# Side-chain replacements in a minibinder against a Streptomyces protein

The target was a nuclear transport factor 2 family protein from Streptomyces.

Target sequence: MKPTHEDTVEIARVLALWGHIMDDRELGRLGEVLTEDAEWDGSVFGFEPVVGLESIASVLGADGHASAHHTTNIVVSEGPGDEARVRSKALGVVDGGTVVSVAYADDLRRTADGWRISKRVIQVK

Starting binder sequence: ALYFILSEKSFERLIKALIESKEATLKDIRRPSEDEIIIEFEYEGYILRFNVFFAFGQAWTRVESENLSKAKELIERILKELGINVPILQSKKN

Backbone model:
């Protein structure tokens, strides 16, 4: 679908909420930003895709998480069906104050309850 | 395969404990790139291969073995002895 300006604002809100959920360790709220069948693809790190809200929450619950997550460089474009494609970057602060950068290639689905990430592919830049 | 993420420090503790336990024998260490390490152990006649990518201050760990249930049991026991609580995901594939 072709996202409107209102859709783009809401998608940016969802991506920002991801960072807050991660920083606050509120993994029980992941359903507000992910679909129940979401795919999280860390194949750049040698992982097979992780599917499903509960499995994704389990992986994201690991120790050593960045102390801050900031979503930036959000570009929303047309996707197939009820989805939009989104490219973004995230800046994370890790122990010692080091800043790390990651890129995401996402599919977002428009659901009855708003926009949700249906697939997130981690990219290293 | 088994999948888990540890802080770099916790990963180092796990590998050191595996070596010190003498239950598994270190067989090989390779560094395919500056961000990757492959560590192989022999445990009870099978190979445990740790494929590790370092990102975000973390060790993104995939473990391959001919006997994943024995590999999981060993790793979970050592992590428990170290006081490290981490979820381990298991794929149906190797």
């Amino acid at each position: 679908m072709k996202p409107t300006h209102e859709d783009t604002v809401e998608i940016a809100r969802v991506l920002a909420l991801w960072g807050h959920i991660m920083d606050d360790r509120e993994l029980g709220r992941l359903g507000e930003v992910l679909t129940e069948d979401a795919e999280w693809d860390g194949s750049v790190f040698g992982f097979e895709p992780v599917v499903g809200l509960e499995s994704i929450a389990s992986v994201l619950g690991a120790d050593g998480h960045a102390s801050a997550h900031h979503t930036t460089n959000i570009v929303v474009s047309e996707g197939p069906g009820d989805e939009a494609r989104v490219r973004s970057k995230a800046l994370g602060v890790v122990d010692g104050g080091t800043v790390v950068s990651v890129a995401y290639a996402d599919d977002l689905r428009r659901t009855a309850d708003g926009w949700r990430i249906s697939k997130r592919v981690i990219q290293v830049k | 395969a088994l999948y888990f993420i540890l802080s770099e420090k916790s990963f180092e503790r796990l590998i050191k404990a595996l070596i010190e336990s003498k239950e598994a024998t270190l067989k090989d260490i390779r560094r395919p790139s500056e961000d990757e390490i492959i560590i192989e152990f022999e445990y009870e006649g099978y190979i445990l291969r740790f494929n590790v990518f370092f990102a975000f201050g973390q060790a993104w760990t995939r473990v391959e073995s001919e006997n994943l249930s024995k590999a999981k049991e060993l790793i979970e026991r050592i992590l428990k002895e170290l006081g490290i609580n981490v979820p381990i995901l298991q794929s149906k594939k190797n």

All structures and binding effects described here were computed, and none was measured experimentally.

## 1. F53→Y

The first mutant carried F53→Y in binder strand 4, and predicted binding was essentially unchanged. Both rings rested against target F45, so the added hydroxyl apparently offered little. The starting design remained the baseline.

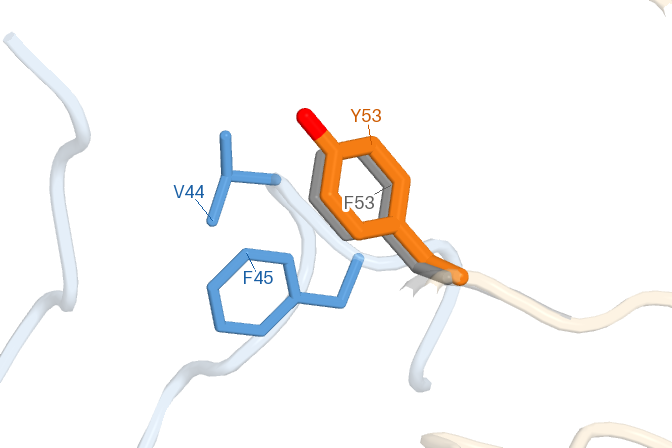
F53→Y beside target V44 and F45, with the old side chain gray, the new one orange and target residues blue. These views use one predicted model apiece and draw its polar contacts as dashes; a bond that most other predictions lack is treated as absent in the text.

## 2. F53→M and S91→T

Pairing F53→M with S91→T in strand 6 scored about level with the baseline, and neither was kept. Methionine still touched target F45, suggesting that this contact did not require a ring. Binder T91 lost serine's hydrogen bond to target E48. Elsewhere, binder P87 reached target G61, while binder I5 left target V59.

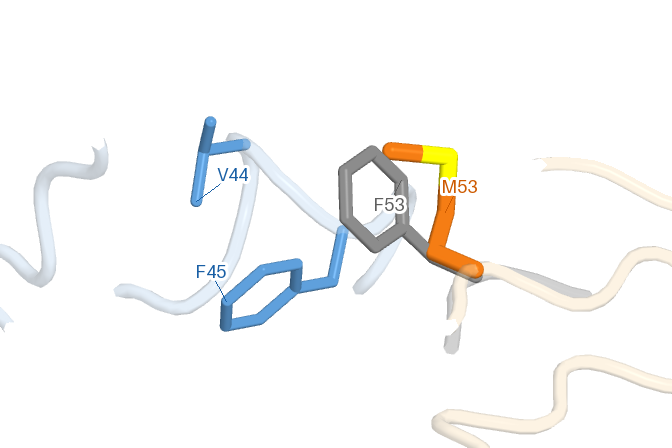
F53→M with target V44 and F45.

## 3. F4→Q

With F4→Q in strand 1, predicted affinity was much higher, and this mutant became the baseline. Both side chains only grazed target F47. The new contacts arose in a binder loop, where V86 met target A62 and D63, and P87 met target G61. Removing the bulky ring may have let the binder settle more closely, an indirect benefit.

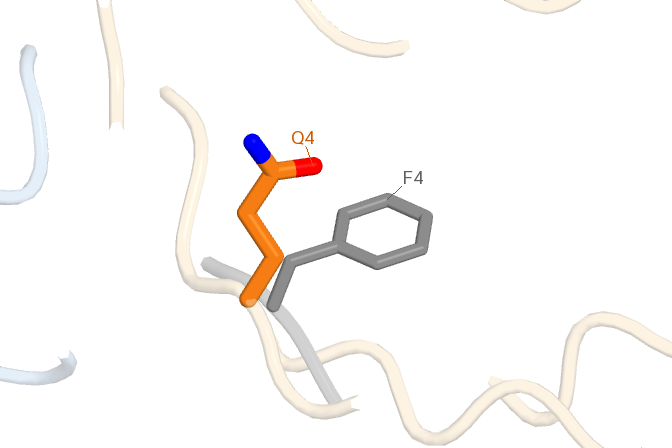
F4→Q, with no target residue near enough to be drawn.

## 4. K93→S

The loop replacement K93→S made no real difference to predicted binding, so the baseline stood. Lysine and serine each made only marginal contact with target E48, suggesting that the nearby positive charge had contributed little.

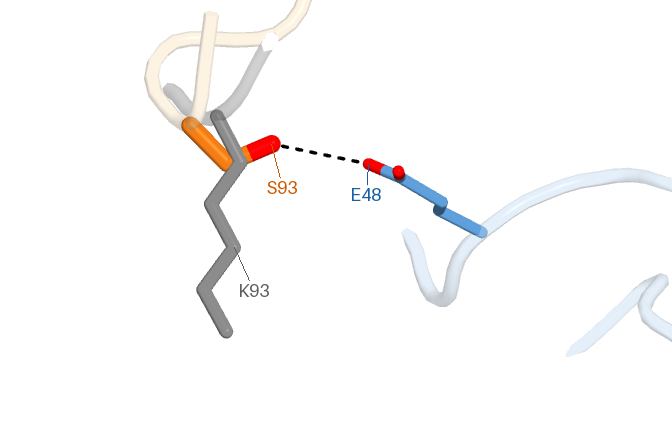
K93→S with target E48.

## 5. Y3→L and K93→S

Combining Y3→L in strand 1 with K93→S improved predicted binding, and both were carried forward. Leucine kept tyrosine's packing against target F47 and E48 but not its hydrogen bond to the E48 backbone. Binder S93 had no lasting target contact.

Binder R62 exchanged its hydrogen bond to the target G46 backbone for contact with target F47 and a salt bridge to E48, against which binder S91 now also packed. Since K93→S alone had been neutral, the smaller leucine plausibly allowed this rearrangement.

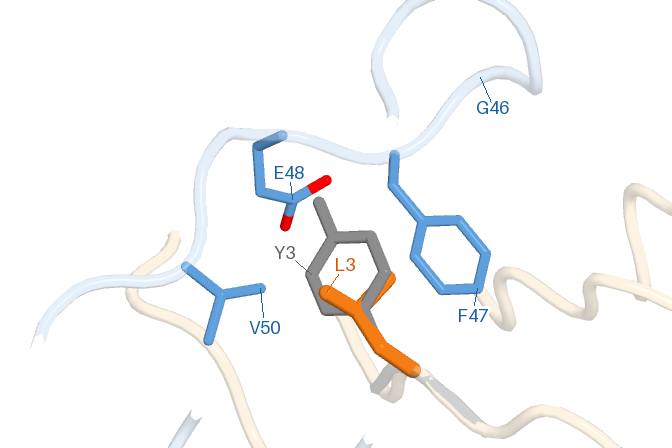
Y3→L with target G46, F47, E48 and V50.

## 6. A1→P and P87→K

A mutant with A1→P in strand 1 and P87→K in a loop scored below the baseline and was dropped. Binder P1 sat more firmly against target E48, but K87 only brushed target S58, where proline had rested on both S58 and G61.

Binder Q4 gained contacts with target S58 and V59, binder I5 traded target A62 for W40, and binder S91 lost its hold on target E48. The losses apparently outweighed the gains, though neither replacement was tested alone.

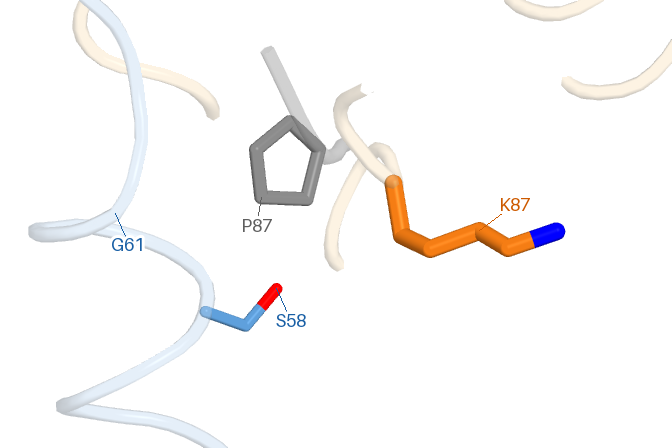
P87→K with target S58 and G61.

## 7. F56→G and L89→R

Predicted binding was greatly reduced by F56→G in a loop together with L89→R in strand 6, and the pair was rejected. No reliable bound arrangement emerged. Binder F56 had covered target F45, V100 and V102, while L89 had lain against target V50, S55 and V59. Stripping a ring from one nonpolar patch or placing a charge in the other could each have been costly.

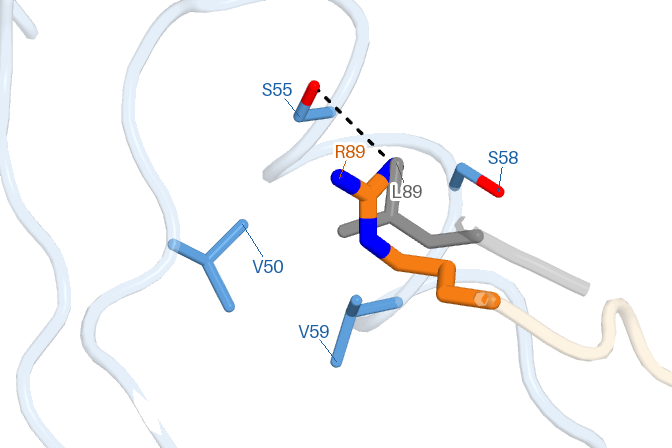
L89→R with target V50, S55, S58 and V59.

## 8. L6→R

The strand 1 replacement L6→R gave much lower predicted affinity and was discarded. Leucine had scarcely touched target D63, yet the mutant could not be placed on the target with confidence. That faint contact did not explain the result; leucine may instead have supported the binder's own fold.

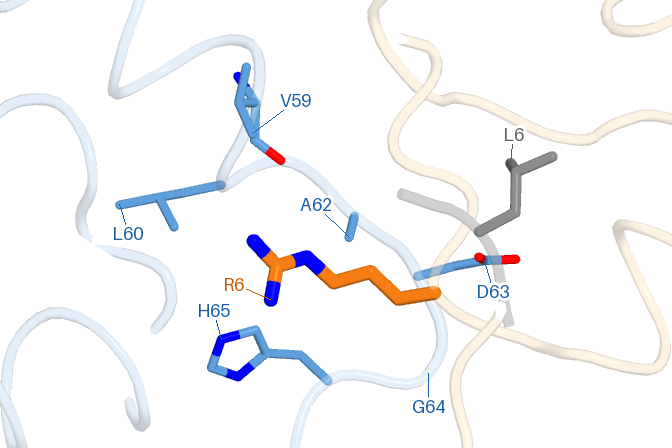
L6→R laid onto the earlier design's pose, with target V59, A62, D63 and H65 among the residues drawn.

## 9. L3→Y and S10→D

Together, L3→Y and the helix 1 replacement S10→D scored far below the baseline, which was retained. The mutant's binding mode was uncertain. Beforehand, binder L3 had contacted target F47 and E48, and binder S10 had hydrogen-bonded to target D63. Earlier designs had accommodated tyrosine at position 3, so repulsion between binder D10 and target D63 was a plausible, though unisolated, cause.

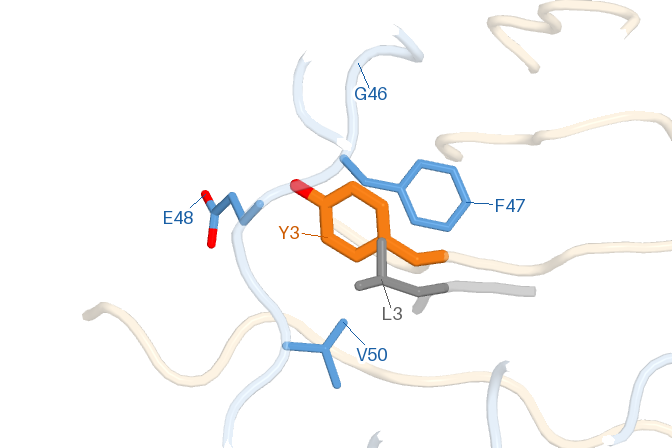
L3→Y with target G46, F47, E48 and V50.

## 10. F54→H and P87→F

Introducing F54→H in strand 4 along with P87→F sharply reduced predicted binding, and neither was adopted. There was no dependable complex to inspect. Binder F54 had lacked any persistent target contact, whereas P87 had fitted against target S58 and G61. Histidine might have disturbed the fold, or phenylalanine might have spoiled the loop's close fit.

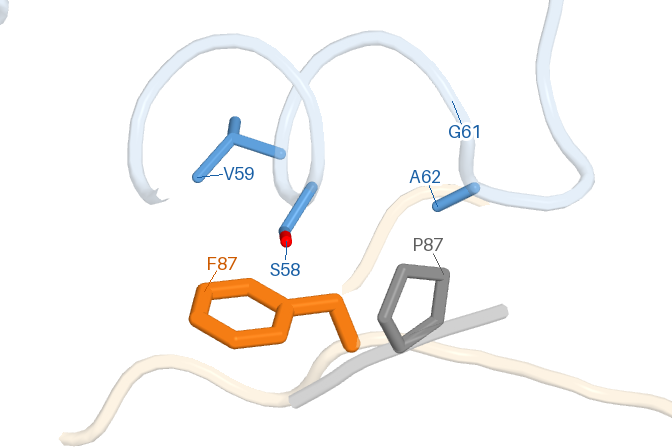
P87→F with target S58, V59, G61 and A62.

## 11. A1→E and Q4→R

Predicted affinity was far lower with A1→E and Q4→R, so the baseline stayed. Binder R4 gained hydrogen bonds to the backbone of target V59 and G61, but E1 brought a negative charge close to target E48. Binder R62 lost its salt bridge to that glutamate and returned to target G46, while binder I5 and Q58 lost target A62 and G64, respectively. The new hydrogen bonds seemingly could not offset the repulsion and lost contacts.

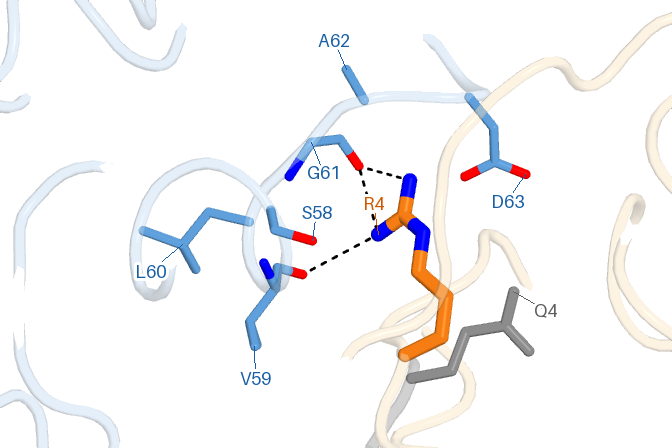
Q4→R with target residues S58 through D63.

## 12. S10→T

S10→T left predicted binding about the same and was not carried forward. Threonine preserved serine's hydrogen bond to target D63, consistent with a small hydroxyl-bearing side chain suiting this carboxylate.

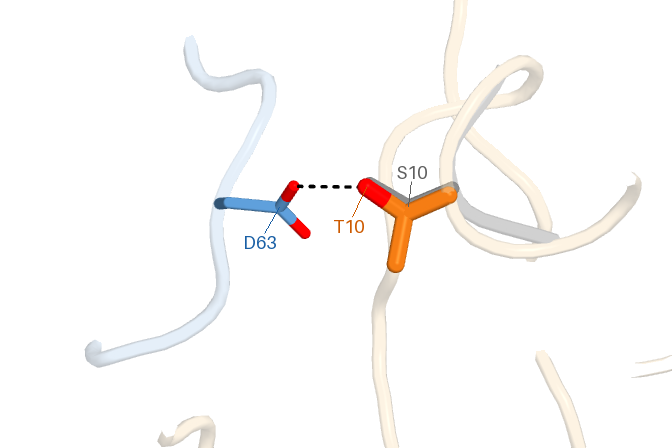
S10→T with target D63.

## 13. I19→K and F53→N

The mutant combining I19→K in helix 1 with F53→N scored above the baseline and replaced it. Binder N53 maintained the packing against target F45 and added a hydrogen bond to its backbone, which phenylalanine, tyrosine and methionine had not made. Binder position 19 had no stable target contact before or after. The new bond offered a plausible explanation, but a contribution from lysine could not be excluded.

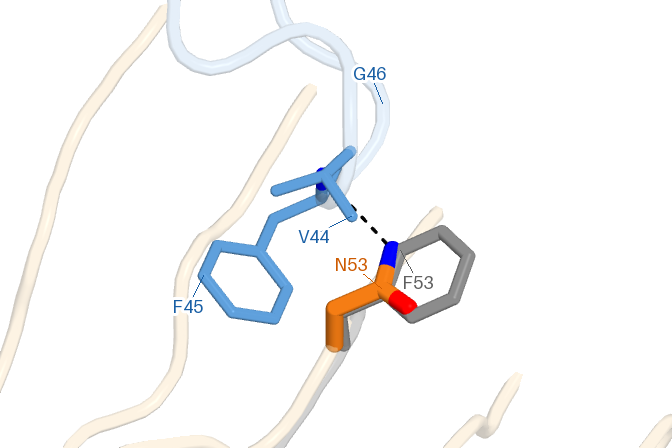
F53→N with target V44, F45 and G46.

## 14. T61→V

With T61→V in strand 5, predicted binding was greatly reduced, and threonine was kept. These similarly shaped residues both only skimmed target F47. Elsewhere, binder S7 lost its packing and backbone-to-backbone hydrogen bond with target D63, binder L3 left target E48, and binder R62 regained its bond to the target G46 backbone. The threonine hydroxyl may have helped position the binder's strands.

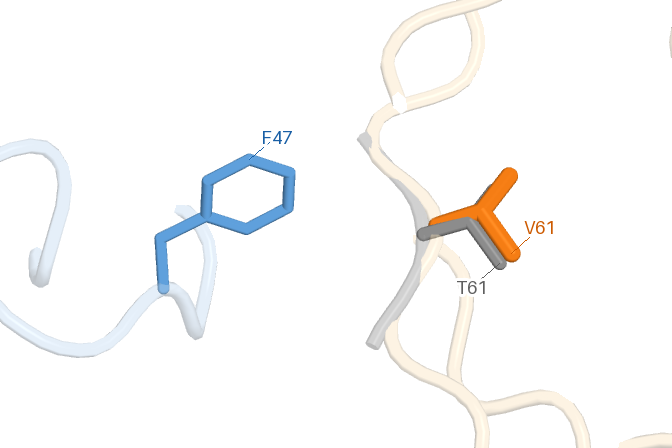
T61→V with target F47.

## 15. W60→L and V86→S

W60→L in strand 5 and V86→S in a loop together gave far lower predicted affinity and were set aside. How this mutant would sit on the target was unclear. Binder W60 had spanned target W40, F45, F47 and I122, and V86 had contacted target A62 and D63. Leucine probably could not fill the broad aromatic site, though the smaller, polar serine may also have cost packing.

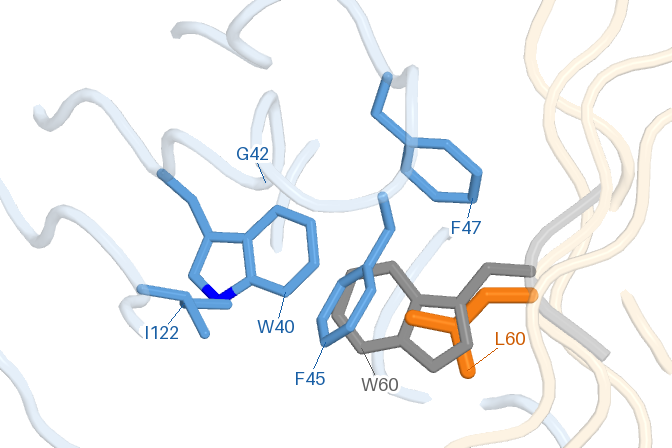
W60→L with target W40, G42, F45, F47 and I122.

## 16. L6→F

The L6→F mutant scored below the baseline and was not kept. Like leucine, phenylalanine hardly reached target D63. However, binder L3 and S91 stopped packing against target E48, and binder Q58 lost its hydrogen bond to the target D63 backbone. The larger ring may have shifted the sheet from within.

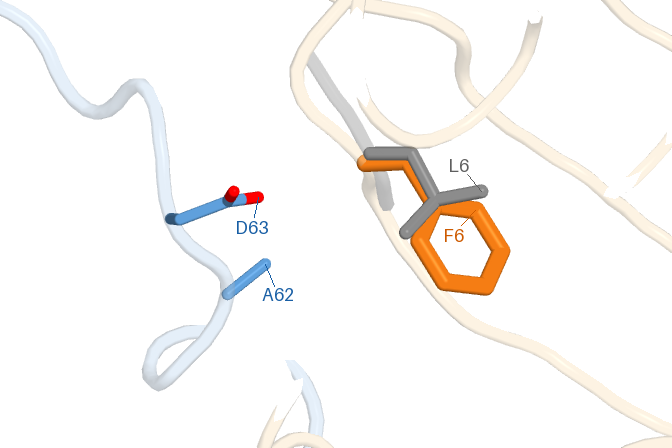
L6→F with target A62 and D63.

## 17. K16→E and I78→V

Predicted binding was effectively unchanged by K16→E in helix 1 and I78→V in helix 2, leaving the baseline in place. Neither position consistently touched the target before or after, which probably explained the tolerance.

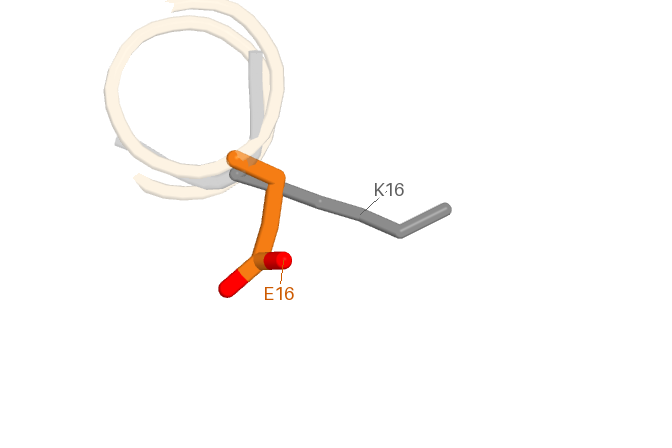
K16→E, with no target residue close enough to be shown.

## The resulting design and what the predictions favored

The best design was mutant 13, which carried Y3→L, F4→Q, I19→K, F53→N and K93→S. It scored far above the starting design, and its interface was predicted with confidence.

Final binder sequence: ALLQILSEKSFERLIKALKESKEATLKDIRRPSEDEIIIEFEYEGYILRFNVNFAFGQAWTRVESENLSKAKELIERILKELGINVPILQSKSN

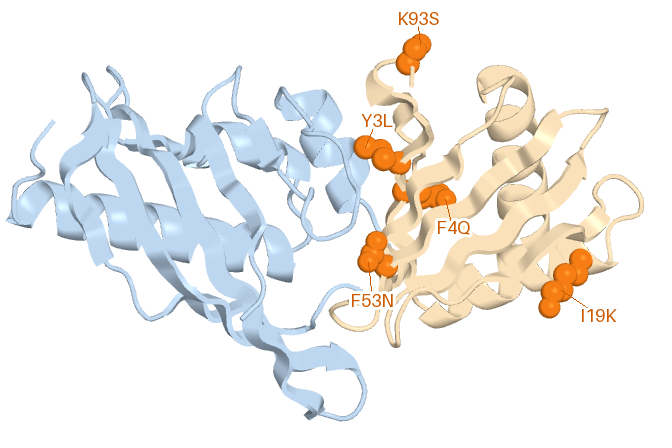
The whole final complex, with the target pale blue, the binder pale orange and side chains that differ from the start as orange spheres.

The predictions favored hydrophobic cover for the target's nonpolar surface. Binder W60 lay against target W40, F45, F47 and I122, and binder F56 against target F45, V100 and V102. Aliphatic binder residues L3, I5, A55 and L89 extended this cover, while compact V86 and P87 fitted against the target stretch from S58 to D63. Binder positions 56, 60, 86, 87 and 89 were changed only in double mutants, so their individual importance remained an inference.

Around this core, the favored design paired polar groups. Binder R62 supplied a positive charge and S91 a hydroxyl to target E48. Binder S7, Q58 and serine or threonine at position 10 hydrogen-bonded to target D63, and binder N53 reached the target F45 backbone.

The predictions also favored binder Q4, L6 and T61, despite their slight target contact. They argued against phenylalanine at binder position 4, bulkier residues at 6 and loss of the hydroxyl at 61. Less directly, the double mutants argued against shrinking the large aromatic side chains, putting charged or bulky residues at binder 87 or a charge at 89, and placing acidic groups beside target E48 or D63.